# A minibinder for a Brevundimonas MPN domain-containing protein

A cysteine sits midway along a helix in the binding site of this target, an MPN domain-containing protein from Brevundimonas sp. ZS04. Hydrophobic side chains surround it, and arginines cluster toward the end of the same helix. The binder is a 63-residue miniprotein that meets this surface with two helices. All structures and binding outcomes here come from computation, not measurement.

Target sequence: MDRGMAQIIAPDLNTVWTEGDLSLLRSFIAAVEPFGAERLAERLTGEFDTLGALFSASPERLSRAVVEGRDGQSFVQHVSICSAIVVRSLQQRVDGRRILSSWPALISYLRASLQYEIKEQTRILFLDKKNALIKDEVAGRGTVDHAPMYVREVIHRALDVGASAIVLAHNHPSGDVKPSLADRSLTKDIAEACRVIGITLHDHIIIGARGDFTSFKQQGLLFG

Starting binder: MNFPEGYSTEELQEFLEDLGEMYRDGMESFDSAPDKKLAIGLLLAMQIIAEAIIEELNRRRRQ

Predicted starting complex, target first:
């Protein structure tokens, strides 16, 4: 499995149609168009030089290659859907890793999530080793009177999702972005718990109603 | 944005790493997949997208 996967993920670009590529194409065609699968496979290998050329082709070109006689409409649709899903998944993974690649990007994300919330809401961004966003969770609405249970829950969730790092955020609908004593105490407790377990607390961000913000890290408050 | 030409070399290299992880995950979960037809299509698409990325990266190196 592992060796076959490595060969499959990094194919030799100098080959045309490998035996493995043909086998995969026929299996896919049979799964989506069980009748005429061999004829469709012959048309596609005649029209496209490689498997990669086939799946990179525009829907219009695919349709021309297979639609004379309407043999491959289900195939074209499935290729297009699967390809779009994979590309979108790749984009989302890269975008998730970029959330901390630039300070303005993180602040923009948090403003979009929190600025117009009319009640206080706390969010936890769980990140992997590459700082990709694993999960964005609403941890609480309203006051912070769950502080002791909140620390335990943050740590449990971080371990459950496999996070290596977190970002804390919440909004102040009143517009005053100064950290409260409760905010500072909670942040200190979470930072200490994270350090013990080997999870990084990158920052705690407070978002105001006008889009202003406070960073605990920038104010030296992340660790007392 | 045009795939793969519209992406940076760094993004394309990250895509290849991600494709490797996604493919391993898909293969490990294949037997329990509720829709085998979709699972096969996604695994095939991952292989092909990797090939397209490698071809584009090689083209850039020859410039």
């Amino acid at each position: 499995m592992d060796r076959g996967m490595a060969q499959i993920i990094a194919p030799d670009l100098n080959t045309v149609w490998t035996e493995g590529d043909l086998s995969l194409l026929r299996s896919f065609i049979a799964a989506v168009e069980p009748f005429g699968a061999e004829r469709l496979a012959e048309r596609l290998t005649g029209e496209f030089d490689t498997l990669g050329a086939l799946f990179s082709a525009s829907p219009e070109r695919l349709s021309r290659a297979v639609v004379e006689g309407r043999d491959g409409q289900s195939f074209v649709q499935h290729v297009s859907i699967c390809s779009a899903i994979v590309v979108r998944s790749l984009q989302q993974r890269v975008d998730g890793r970029r959330i901390l690649s630039s300070w303005p990007a993180l602040i923009s994300y948090l403003r979009a999530s929190l600025q117009y919330e009319i009640k206080e809401q706390t969010r936890i961004l769980f990140l992997d080793k590459k700082n990709a966003l694993i999960k964005d969770e609403v941890a609480g609405r309203g006051t912070v009177d769950h502080a002791p249970m909140y620390v335990r829950e943050v740590i449990h969730r971080a371990l459950d999702v496999g996070a290596s790092a977190i970002v804390l955020a919440h909004n102040h609908p009143s517009g005053d972005v100064k950290p409260s004593l409760a905010d500072r105490s909670l942040t200190k407790d979470i930072a200490e718990a994270c350090r013990v377990i080997g999870i990084t607390l990158h920052d705690h961000i407070i978002i105001g109603a006008r889009g202003d913000f406070t960073s605990f890290k920038q104010q030296g408050l992340l660790f007392g | 944005m045009n795939f793969p030409e519209g992406y940076s070399t760094e993004e394309l290299q990250e895509f290849l790493e991600d494709l490797g992880e996604m493919y391993r995950d898909g293969m490990e979960s294949f037997d329990s997949a509720p829709d085998k037809k979709l699972a096969i299509g996604l695994l095939l698409a991952m292989q092909i997208i990797a090939e397209a990325i490698i071809e584009e990266l090689n083209r850039r190196r020859r410039q």

Each mutant is made from, and compared with, the parent sequence, meaning the best design so far. All swaps are in the binder.

Mutant 1. With E14L and I48V, the binder is predicted to bind the target much as before. On its first helix, Glu14 forms salt bridges with target Arg97 and Arg98, whereas leucine simply rests against Arg97. On its second helix, Val48 keeps isoleucine's contacts with target Leu51 and Phe55 and adds Gly52. Either both swaps matter little or their effects cancel. Neither is kept.

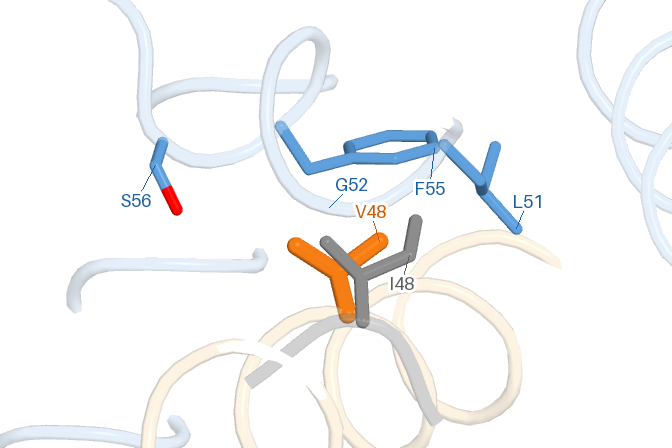
I48V beside target Leu51, Gly52 and Phe55, with the old side chain gray, the new one orange and target residues blue. Only one of the repeated predictions is pictured each time, with dashes for its possible hydrogen bonds; the discussion ignores those that don't recur across predictions.

Mutant 2. For binding to the target, F3D with A45Y is predicted to be detrimental. In the parent sequence, loop residue Phe3 lies against target Val87, and Ala45 of the second helix against target Cys82. The mutant cannot be placed reliably, so its contacts are unknown. A charge on a hydrophobic patch or a ring in a small space could be responsible. The parent sequence stands.

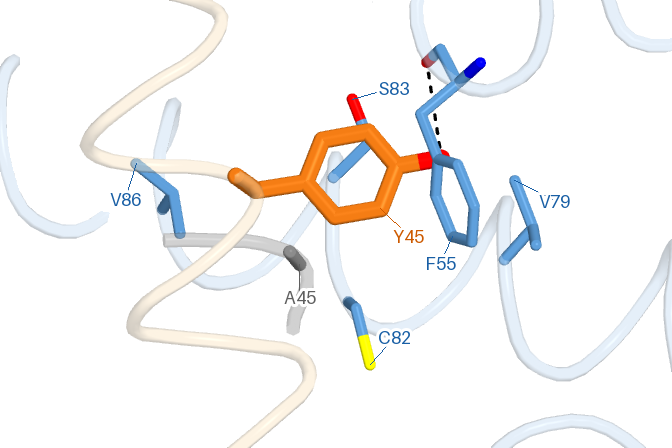
A45Y among target Phe55, Cys82, Ser83 and Val86.

Mutant 3. E21K and L38I are expected to leave the binder holding the target less tightly. Before the swaps, Glu21 on the first helix pairs with target Arg93, while Leu38 on the second only grazes target Cys82. No dependable complex emerges afterward. Lysine facing arginine suggests repulsion, although the charge reversal is not tested alone. Both swaps are dropped.

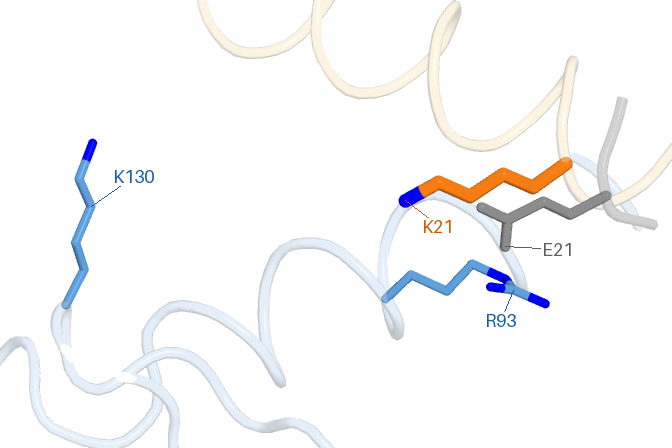
E21K with target Arg93 and Lys130.

Mutant 4. Think of I48A with E51Q as a predicted upgrade to binding. On the binder's second helix, Ala48 still reaches target Leu51 and Phe55. Binder Glu51 hydrogen-bonds to the backbone of target Gly52 but lies near the like charge of target Asp21. Glutamine keeps that bond and adds others to Asp21 and the target's Leu51 backbone. Trading repulsion for hydrogen bonding plausibly explains the gain, though the alanine may contribute. Both swaps enter the parent sequence.

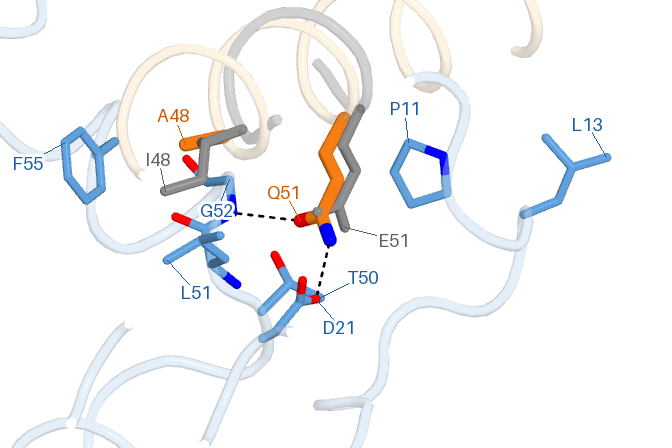
E51Q and I48A near target Asp21, Leu51, Gly52 and Phe55.

Mutant 5. For the M22R and A45F variant, the prediction is this: it binds the target far worse. In the parent sequence, Met22 on the first helix leans on target Arg93, and Ala45 fits against target Phe55 and Cys82. The mutant has no trustworthy structure on the target. Arginine may repel Arg93, and phenylalanine may crowd the space alanine occupies, as suspected for tyrosine. Neither swap survives.

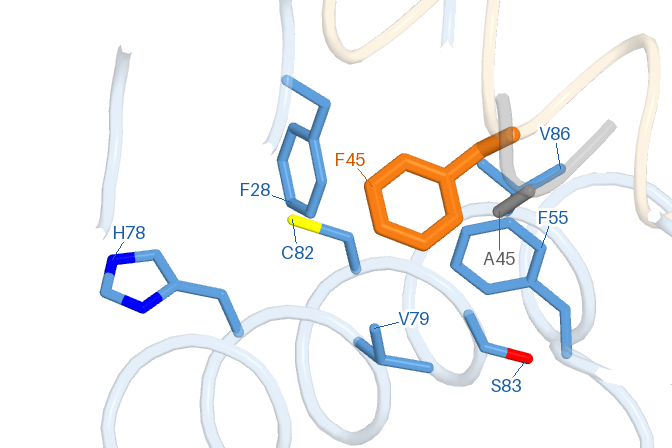
A45F among target Phe28, Phe55, Cys82 and Val86.

Mutant 6. E11D on the binder: computed binding is about level with the parent sequence. This first-helix position forms a salt bridge with target Arg98 before and after the swap, so the shorter acid apparently has enough reach. Binder Met22 also picks up target Leu90, to no evident benefit. Glu11 stays.

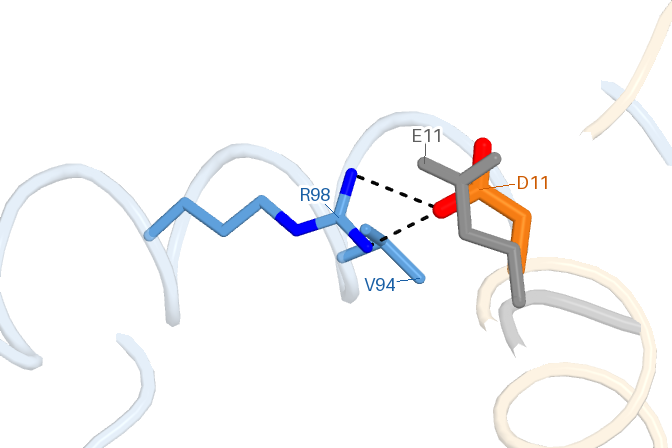
E11D with target Val94 and Arg98.

Mutant 7. With D18Q, the binder is predicted to bind the target less avidly. Asp18, on its first helix, forms salt bridges with target Arg93 and Arg97. Glutamine touches target Leu90 and Arg93 but makes neither bridge. Binder Glu21 and Met22 also lose hold of Arg93, and binder Gln51 loses its bond to target Asp21. This isolated swap suggests that the carboxylate both attracts the arginines and positions Arg93 for neighboring contacts. Asp18 is retained.

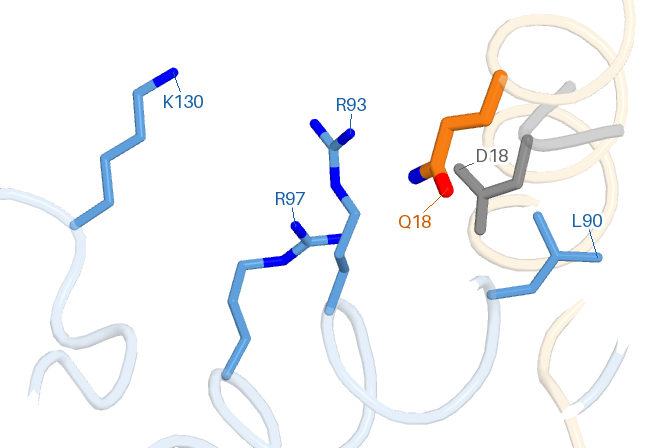
D18Q facing target Leu90, Arg93 and Arg97.

Mutant 8. For modelled binding, E17I with L19A is roughly neutral. Both lie on the first helix. Glu17 only brushes target Lys130 in the parent sequence, and isoleucine finds no lasting partner. Alanine gives up most of Leu19's contact with target Leu90, but binder Met22 now meets that leucine, perhaps compensating. The parent sequence is unchanged.

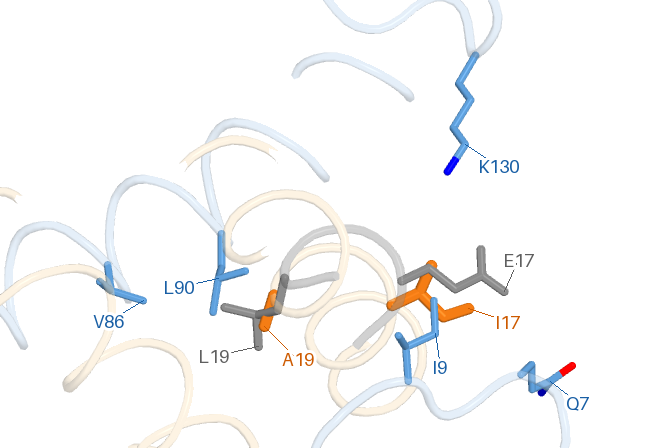
L19A and E17I with target Val86, Leu90 and Lys130.

Mutant 9. E21R and A48F are expected to leave the binder holding the target far less tightly. In the parent sequence, Glu21 bridges to target Arg93 and Lys130, while Ala48 nestles against target Leu51 and Phe55. The new contacts cannot be determined with confidence. A positive charge at binder position 21 is again suspect, and phenylalanine may be too large where alanine, valine and isoleucine fit. Both swaps are discarded.

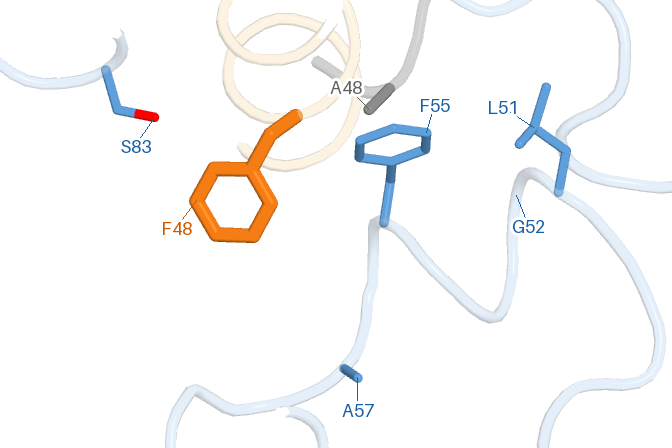
A48F beside target Leu51, Gly52 and Phe55.

Mutant 10. Think of L38H with Q51M as a large predicted downgrade. Binder Leu38 makes only glancing contact with target Cys82, but Gln51 hydrogen-bonds to the target's Asp21 and to its backbone at Leu51 and Gly52. Methionine cannot reproduce an amide's bonding, which is a likely cost. With no reliable complex to inspect, however, histidine cannot be cleared. The parent sequence stands.

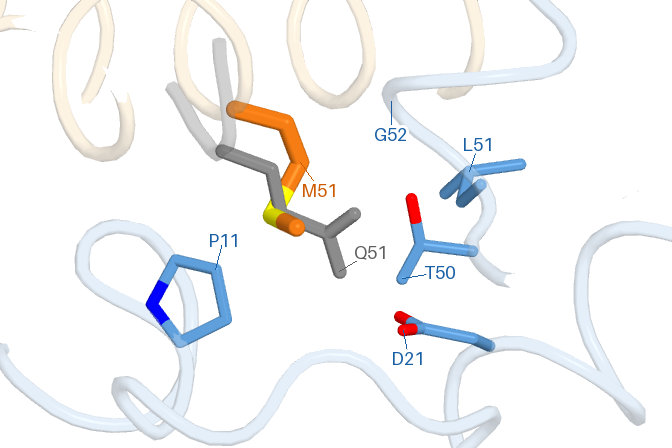
Q51M, laid onto the earlier design's pose, near target Asp21, Leu51 and Gly52.

Mutant 11. For the K37A and I40L variant, the computed result is better binding. Both positions are on the second helix. Lys37 touches target Ala31 and Val32, whereas alanine touches just Ala31. Leu40 takes over isoleucine's contacts with target Ser27 and Phe28. These contacts do not explain the gain, though removing a charge from a nonpolar patch, or a better fit by leucine, might. Both swaps are carried forward.

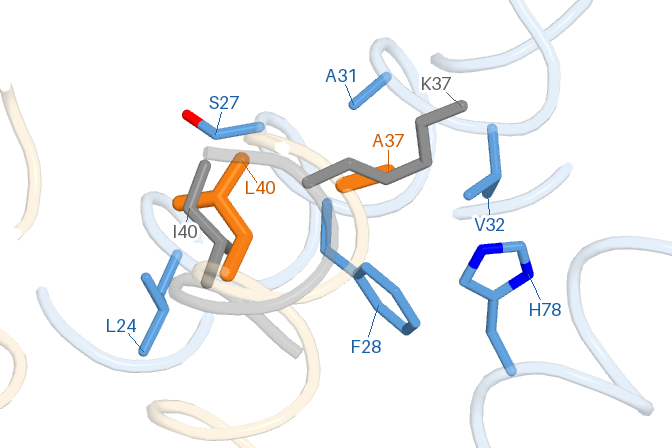
I40L and K37A against target Ser27, Phe28, Ala31 and Val32.

Mutant 12. A37H and L42M on the binder: predicted binding falls far below that of the parent sequence. Histidine reaches beyond target Ala31 to Phe28, Val32 and His78, hydrogen-bonding to the last. Further along the second helix, Met42 keeps leucine's contacts with target Cys82 and Ile85 and adds Val86. Yet binder Phe3 and Glu14 lose their packing against target Leu90 and Arg97, respectively. The added bulk may disturb how the binder sits. Neither swap is kept.

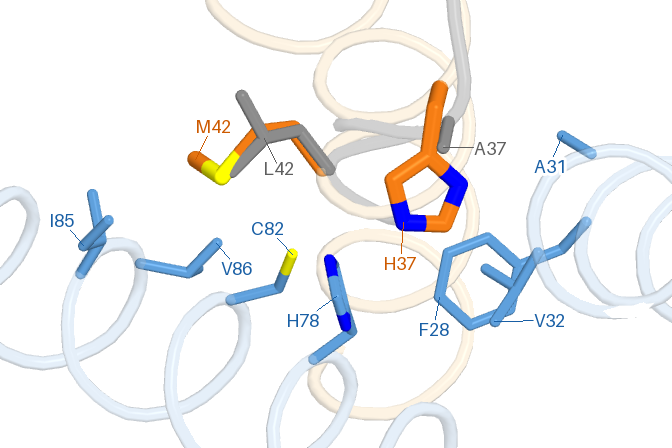
A37H and L42M with target Phe28, Ala31, His78, Cys82 and Ile85.

Mutant 13. With L40I and Q51E, the binder is expected to bind less avidly. Both swaps restore starting residues. Binder position 40 still meets target Ser27 and Phe28, and position 51 still bonds to the backbone of target Gly52, so the contacts offer no explanation. A renewed negative charge in the region of target Asp21 would agree with mutant 4, but isoleucine could also matter. Leu40 and Gln51 remain.

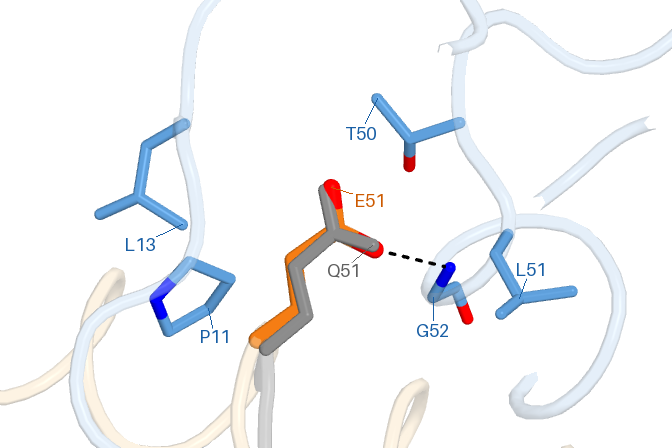
Q51E near target Thr50, Leu51 and Gly52.

Mutant 14. For binding to the target, Q47R is predicted to be beneficial. Gln47, on the second helix, merely skims target Ile8, Asp21, Leu24 and Leu51. Arginine forms a salt bridge with Asp21, and its reach and complementary charge probably account for the gain. Binder Leu19 and Tyr23 also settle against target Met5, and binder Ile49 against target Val87. Arg47 joins the parent sequence.

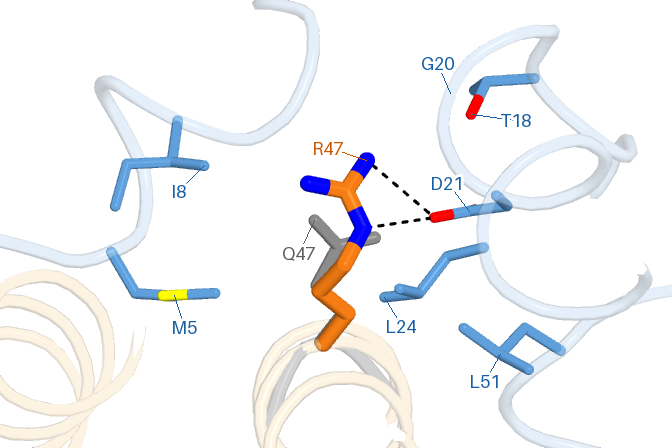
Q47R among target Met5, Ile8, Asp21 and Leu24.

Mutant 15. For the G41F and E55H variant, the forecast is much weaker binding. On the second helix, Gly41 lies just within reach of target Phe28, Phe55 and Cys82. Phenylalanine presses against target Phe28, Val32, His78 and Cys82, while binder Ala37 and Leu40 lose target Ala31 and Ser27, respectively. The ring may wedge the helix away. Binder His55 loses glutamate's faint contact with target Thr50 and may share the blame. Both swaps are dropped.

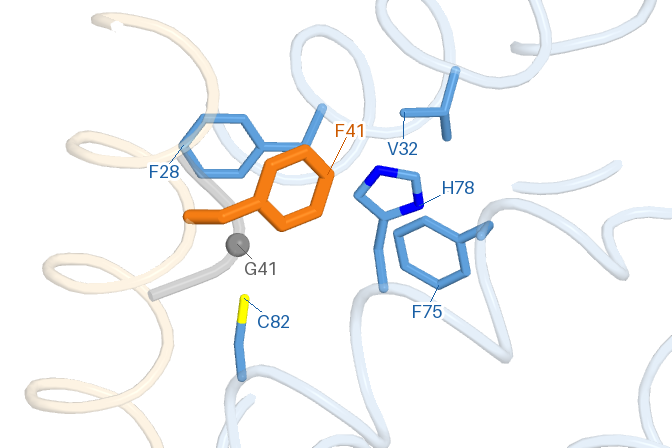
G41F among target Phe28, Val32, His78 and Cys82.

Mutant 16. Think of L19A with I54V as about neutral for predicted binding. Binder Leu19 rests on target Met5 and Leu90, whereas alanine scarcely reaches Leu90. On the second helix, Ile54 contacts target Ile9, whereas valine only brushes target Asn14. New packing elsewhere, including binder Met22 against Leu90 again, may offset the losses. The parent sequence is retained.

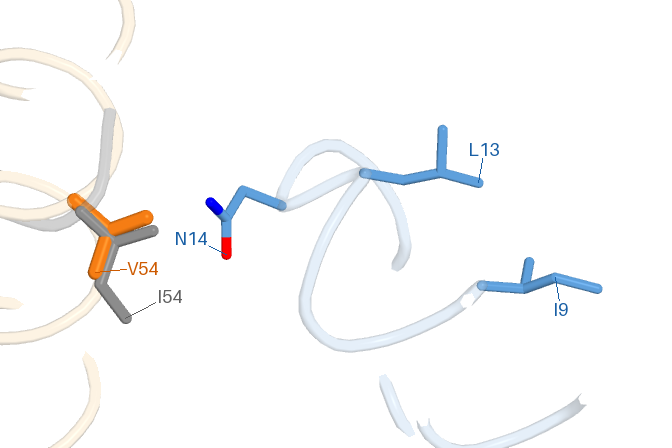
I54V with target Ile9, Leu13 and Asn14.

Mutant 17. L19I is expected to leave the binder holding the target about as tightly. Isoleucine keeps the contact with target Leu90 but loses target Met5, as do binder Tyr23 and Ala50. Together with the alanine mutants, this suggests that binder position 19 is tolerant and that packing against Met5 adds little. Leu19 stays.

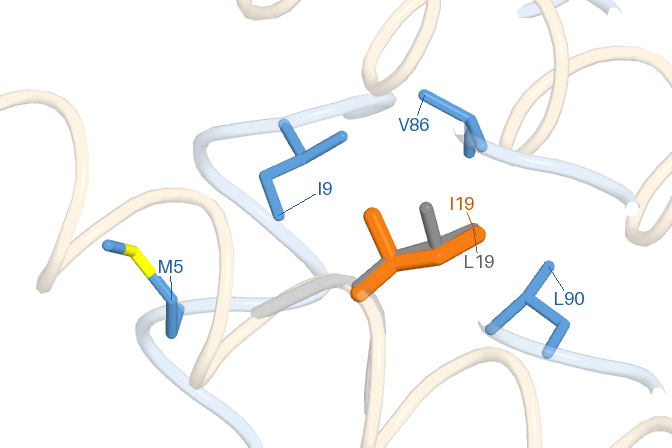
L19I near target Met5, Ile9, Val86 and Leu90.

The best design overall is mutant 14, which carries K37A, I40L, Q47R, I48A and E51Q. It is predicted to bind far better than the starting binder, and its interface is modelled with confidence.

Final binder: MNFPEGYSTEELQEFLEDLGEMYRDGMESFDSAPDKALALGLLLAMRAIAQAIIEELNRRRRQ

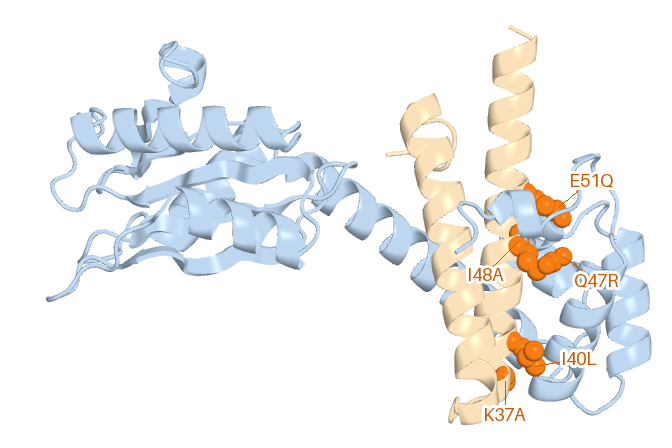
The whole final complex, with the target pale blue, the binder pale orange and side chains that differ from the start as orange spheres.

The predictions favor a binder whose second helix lays a close-fitting hydrophobic face on the target. Binder Leu40, Leu42, Leu44, Met46 and Ile49 cover the surface around target Phe28, Phe55, Cys82 and Val86, interspersed with small residues at binder positions 37, 41, 45 and 48. Near target Asp21, the preferred binder residues are arginine at 47 and a neutral, hydrogen-bonding amide at 51.

On the first helix, the predictions favor acids facing target Arg93 and Arg97, most clearly Asp18 and probably Glu21. Binder Phe15 covers target Leu90 and Val94, while binder positions 11, 14, 17 and 19 appear more forgiving. The swaps to avoid are those that neutralize Asp18, make position 21 positive, remove the amide at 51 or put a ring at one of the small positions. Only the first of these is tested alone, but every mutant with such a ring is predicted to bind worse, even where the ring makes new contacts.